# Side-chain replacements in a nanobody directed at a DUF5082 protein

The target is a DUF5082 domain-containing protein from Clonostachys.

Target sequence: MASITQLQYTEQRLAEEIQTTENTMAESVRRRKKLNEDFWPRYAQMGRHTDAAQQAKQQFQDDLHRMIEVEVLMKKRKTKLDAELANVRIQLDFLQ

Starting nanobody, numbered sequentially along the chain: EVQLVESGGGLVQAGGSLRLSCVASGIILFNAAIAWYRQPPGNERDWVATILLDIISYADSVKGRFTVSRDNAKNTLYLQMNSLEPEDTATYYCWDDNKKIWGQGTLVTVSS

All structures and outcomes described here are computed predictions, and none has been tested experimentally.

## 1. Variant I55W

The first replacement puts tryptophan at binder position 55, in CDR2, where isoleucine lies against the target's Lys33 and Asn36. The variant ranks far worse than the parent sequence and cannot be placed reliably on the target. A broad, rigid indole may be hard to accommodate beside this stretch of helix.

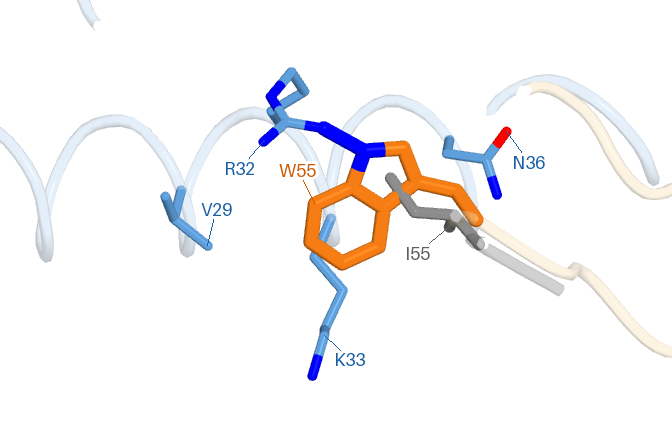
I55W with target Val29, Arg32, Lys33 and Asn36, showing the old side chain in gray, the new one in orange and the target in blue. Dashes in these pictures mark polar contacts in a single prediction; the text goes by what most predictions agree on, which may be fewer bonds.

## 2. Variant T50F

Thr50, also in the binder's CDR2, rests against target Trp40. With phenylalanine in its place, the design ranks far worse. No dependable binding geometry emerges, so the cause is uncertain, although the replacement both removes a hydroxyl and changes the shape presented to the tryptophan.

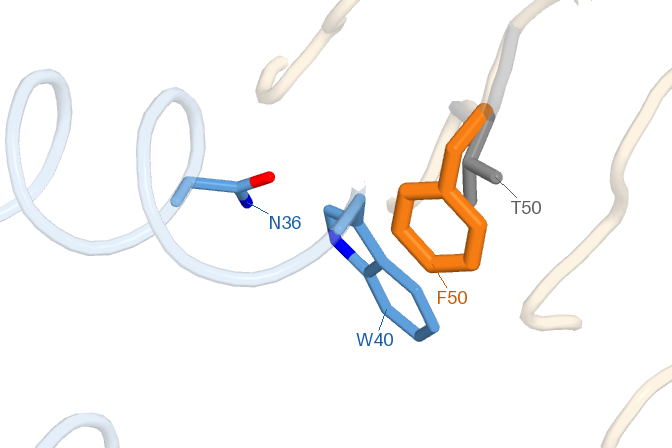
T50F laid onto the parent's pose, near target Asn36 and Trp40.

## 3. Variant T50D

Here aspartate replaces the same threonine beside target Trp40. This variant also ranks far worse, and its position on the target is unresolved. A carboxylate is costly to remove from water, and an aromatic neighbor probably offers little compensation.

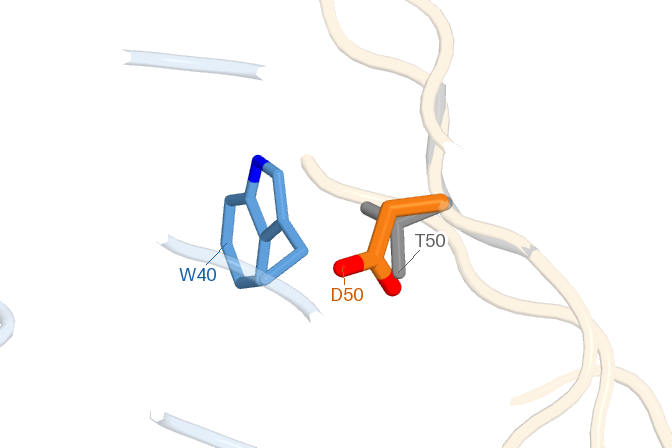
T50D beside target Trp40, superimposed on the parent's pose.

## 4. Variant D97W

Binder Asp97, in CDR3, touches and hydrogen-bonds to target Tyr43, and it engages target Lys57 through a salt bridge and a backbone hydrogen bond. Tryptophan here ranks far worse, leaving no credible complex. It cannot supply the negative charge, and its bulk may disturb the neighboring polar contacts.

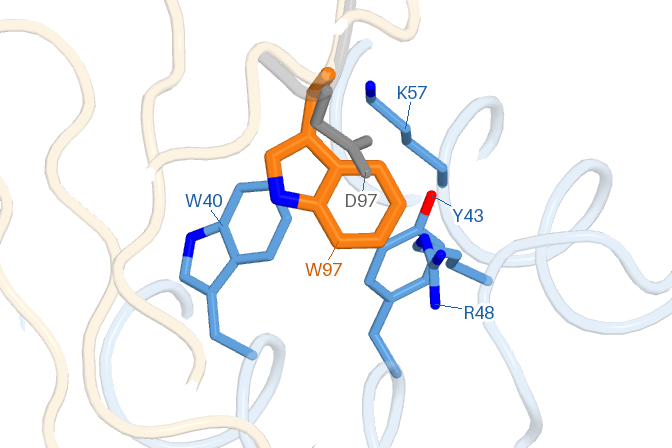
D97W laid onto the parent's pose, with target Trp40, Tyr43, Arg48 and Lys57.

## 5. Variant D97N

Asparagine preserves the size of binder Asp97, the partner of target Tyr43 and Lys57, while exchanging its carboxylate for a neutral amide. The result ranks far worse, again without a well-defined complex. Since the shape hardly changes, the charge that pairs with Lys57 is probably what matters.

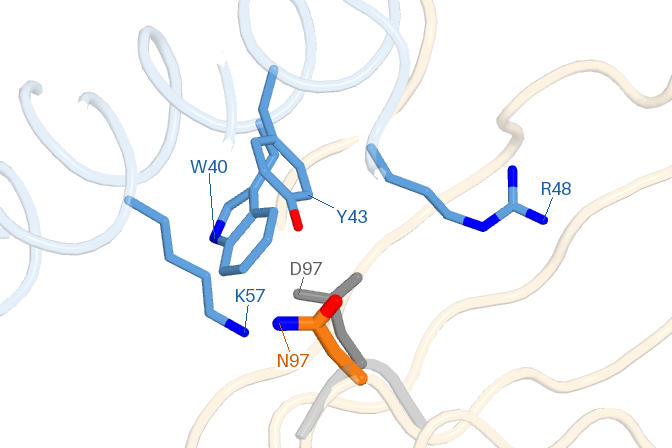
D97N in the parent's pose, among target Trp40, Tyr43, Arg48 and Lys57.

## 6. Variant S57H

In CDR2, binder Ser57 hydrogen-bonds to the backbone of target Glu37 and contacts Trp40. Histidine at this position ranks far worse, and the docking becomes uncertain. Although imidazole can form hydrogen bonds, it is probably too large to do so where serine approaches the helix backbone.

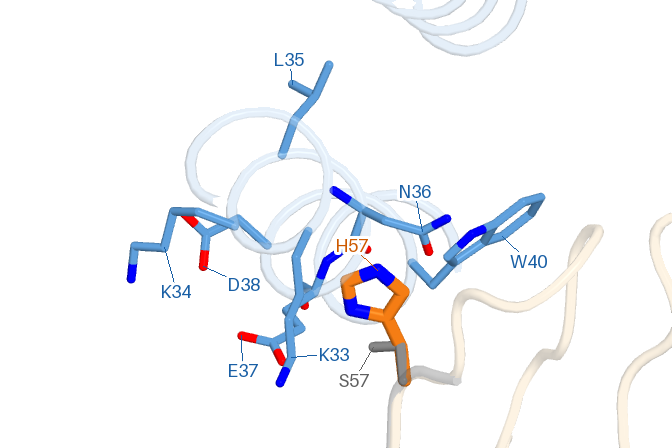
S57H laid onto the parent's pose, with target Lys33 through Asp38 and Trp40.

## 7. Variant T50L

Leucine offers target Trp40 a longer, wholly nonpolar partner in place of binder Thr50. The design ranks far worse than the parent sequence and yields no trustworthy arrangement of the two chains. Added hydrophobicity alone does not appear to improve this contact.

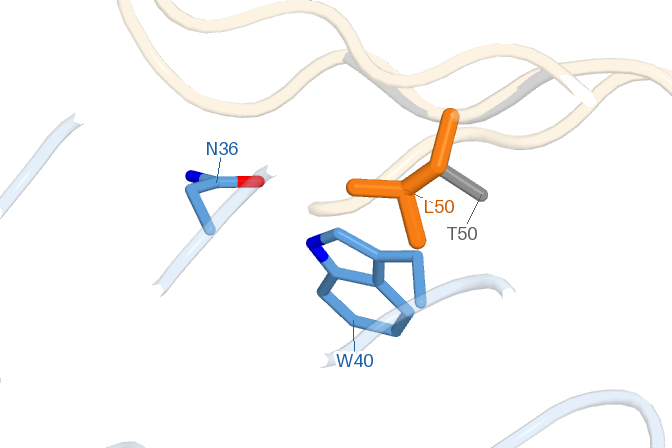
T50L superimposed on the parent's pose, near target Asn36 and Trp40.

## 8. Variant S57D

Aspartate replaces binder Ser57, which lies against target Trp40 and bonds to the Glu37 backbone. A far worse ranking follows, with no reliable pose. Aspartate lacks serine's hydrogen-bond donor, and its charge may be repelled by the target's acidic Glu37 and Asp38.

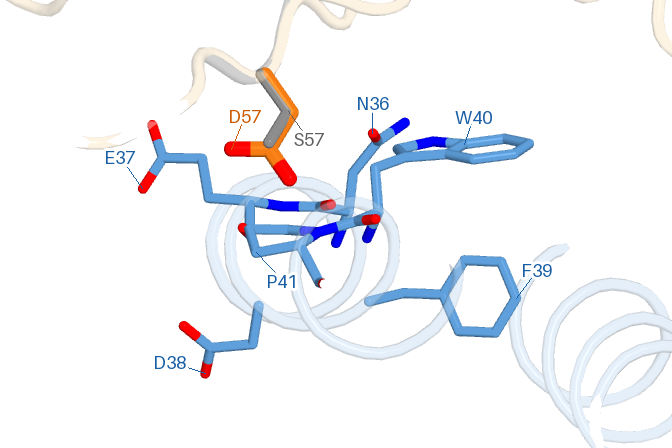
S57D laid onto the parent's pose, alongside target Asn36 through Pro41.

## 9. Variant A33S

The methyl group of binder Ala33, in CDR1, contacts target Trp40, and serine adds a hydroxyl to it. Small as the change is, the variant ranks far worse and has no convincing placement. The site may require a nonpolar group, with no partner available for a hydroxyl.

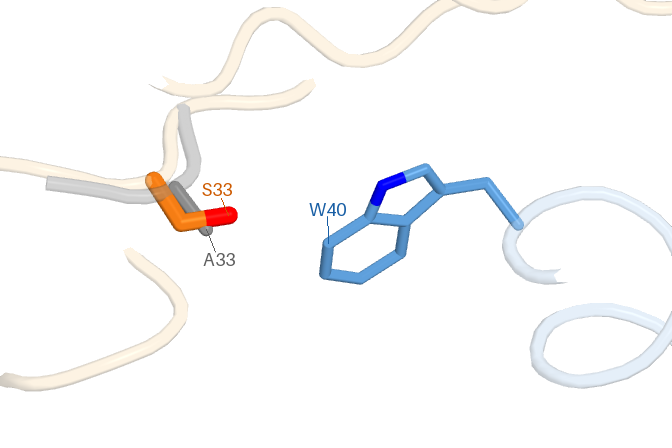
A33S beside target Trp40, shown in the parent's pose.

## 10. Variant T50V

Valine keeps the branched shape with which binder Thr50 meets target Trp40, substituting a methyl for the hydroxyl. It too ranks far worse, and no complex is predicted with confidence. This suggests a role for the hydroxyl, although the parent's packing contact with Trp40 does not explain it.

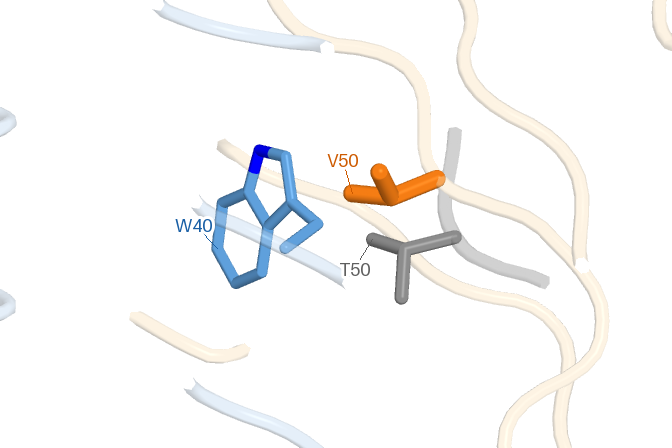
T50V next to target Trp40.

## 11. Variant S57V

Binder Ser57, next to target Trp40 and bonded to the Glu37 backbone, now becomes valine. The variant ranks far worse, with its orientation on the target undetermined. Valine's side chain cannot make the hydrogen bond, and its branching may also crowd the helix.

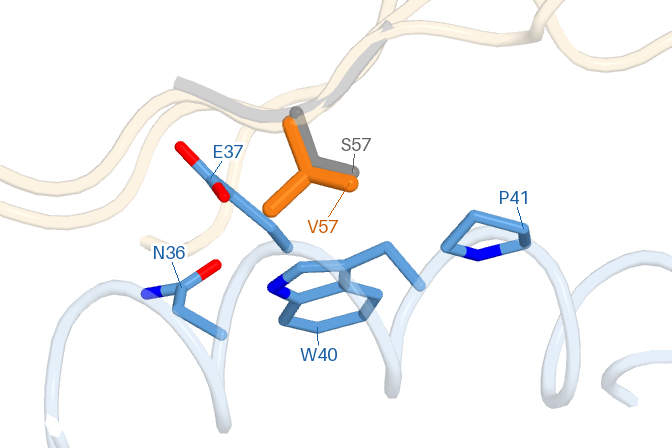
S57V laid onto the parent's pose, with target Asn36, Glu37, Trp40 and Pro41.

## 12. Variant L52W

Binder Leu52, in CDR2, touches only Phe60 of the target. Replacing it with tryptophan gives a design that ranks better and becomes the parent sequence.

Trp52 retains the Phe60 contact, reaches target Trp40, Gln61, Leu64 and His65, and forms a backbone hydrogen bond with Asn36. Elsewhere, binder Asp97 now also packs against target Lys57, and binder Lys100 hydrogen-bonds to target Gln54. The likely benefit is that the indole covers a broad, partly hydrophobic surface that leucine left largely unused.

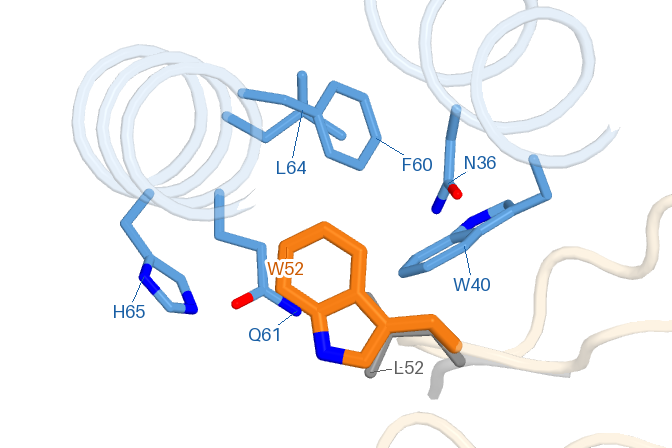
L52W with target Asn36, Trp40, Phe60, Gln61, Leu64 and His65.

## 13. Variant S57A

In the parent sequence, which now carries L52W, binder Ser57 lies against target Glu37 and Trp40 and still bonds to the Glu37 backbone. Trimming it to alanine ranks worse, so serine stays.

Ala57 keeps only the Trp40 contact. Binder Trp52 also loses its backbone bond to target Asn36, and binder Ile55 parts from target Lys33 and Glu37. Because alanine adds no bulk, the missing hydroxyl is the probable cause, and its bond may hold CDR2 against the helix.

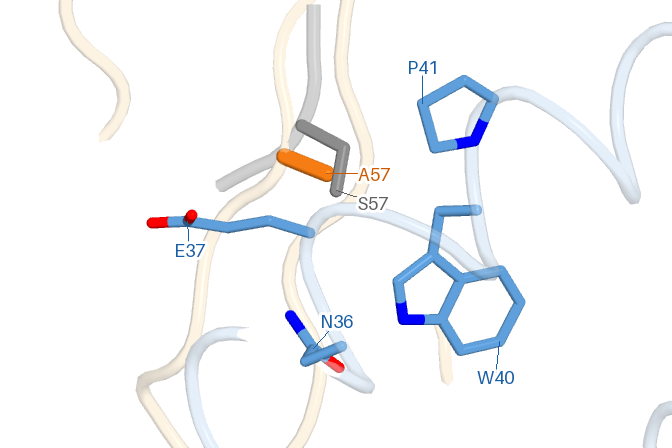
S57A near target Asn36, Glu37, Trp40 and Pro41.

## 14. Variant I55Q

Glutamine replaces binder Ile55, which in the current parent contacts target Lys33, Asn36 and Glu37. The ranking is essentially unchanged, and the replacement is not adopted.

Gln55 touches only Asn36. The backbone bond from binder Trp52 to that residue disappears, while binder Asn98 gains a hydrogen bond to target Lys57. These changes may roughly cancel, and a flexible polar side chain seems to be tolerated here.

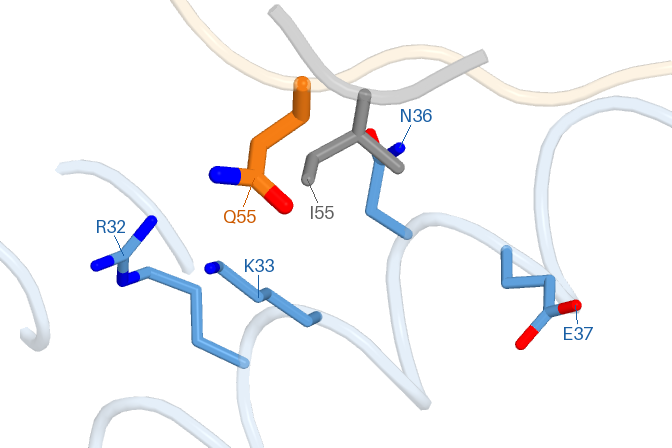
I55Q with target Arg32, Lys33, Asn36 and Glu37.

## 15. Variant I55M

Methionine brings an unbranched, nonpolar chain to the site where binder Ile55 meets target Lys33, Asn36 and Glu37. This variant ranks better and is carried forward, giving the parent sequence L52W+I55M.

Met55 keeps Lys33 and Asn36, gives up Glu37, and extends to target Arg32 and Leu64. As with glutamine, binder Asn98 gains its bond to target Lys57 and binder Trp52 loses its bond to Asn36, so that exchange is unlikely to explain the improvement. More plausibly, methionine bends to reach Leu64 and the hydrocarbon stems of the basic residues in a way that rigid tryptophan could not.

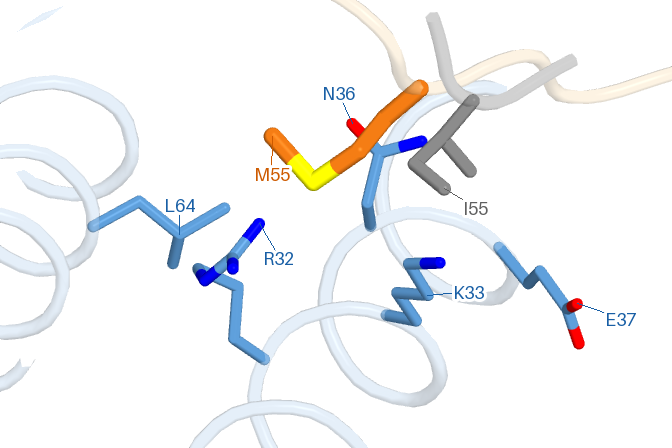
I55M among target Arg32, Lys33, Asn36, Glu37 and Leu64.

## 16. Variant T50Y

Tyrosine replaces binder Thr50, whose only target contact remains Trp40. The design ranks worse than L52W+I55M, which is retained.

Tyr50 touches both Trp40 and Tyr43 of the target, but binder framework residue Trp47 loses contact with Trp40. The new ring may therefore displace an existing interaction. A large residue can evidently occupy this position, although the different parent prevents a direct comparison with phenylalanine.

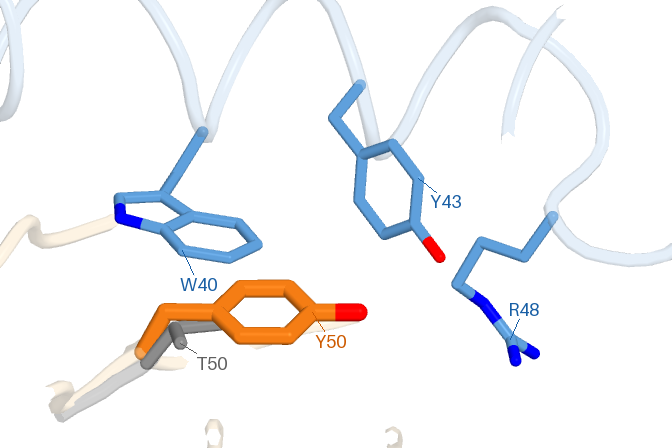
T50Y with target Trp40, Tyr43 and Arg48.

## The best design and the preferences of the target

The best design is L52W+I55M. It ranks far better than the starting nanobody, and its predicted interface is of moderate confidence.

Final sequence: EVQLVESGGGLVQAGGSLRLSCVASGIILFNAAIAWYRQPPGNERDWVATIWLDMISYADSVKGRFTVSRDNAKNTLYLQMNSLEPEDTATYYCWDDNKKIWGQGTLVTVSS

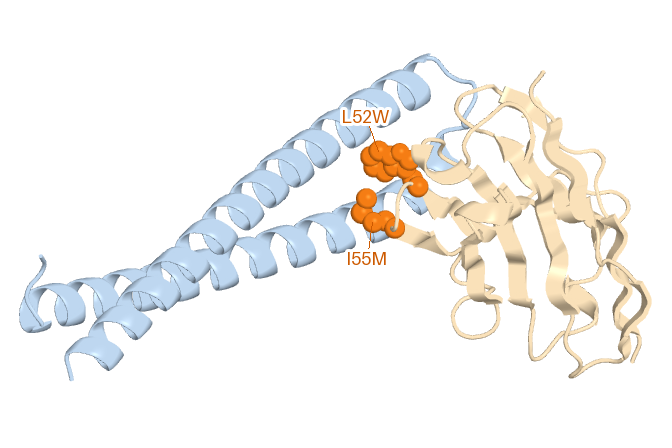
The whole final complex, with the target in pale blue, the binder in pale orange and the L52W and I55M side chains as orange spheres.

The predictions favor a binder that surrounds target Trp40, as Ala33, Trp47, Thr50, Trp52 and Ser57 do together. Three of these are best left small: alanine at 33, threonine at 50 and serine at 57, whose hydroxyl bonds to the target's Glu37 backbone. Adding polarity at 33 is disfavored, as is every alternative tried at 50 and 57, including those that simply lose the hydroxyl.

A second preference is for aspartate at binder position 97, facing target Tyr43 and Lys57, where neither a neutral amide nor a large aromatic substitutes. Binder Asn98 adds a hydrogen bond to the same lysine. Binder Trp47 also contacts target Pro41 and Ala44, and binder Trp95 and Trp102 lie against target Arg48, but these positions are not varied. Nor is binder Lys100, whose positive charge remains close to that of target Lys57.

The predicted gains come from extending CDR2 toward target Leu64. Binder position 52 favors a large aromatic that spans target Trp40, Phe60, Gln61, Leu64 and His65. Position 55 favors a flexible, nonpolar chain running from target Arg32, Lys33 and Asn36 to Leu64; glutamine brings no gain there, and tryptophan is best avoided.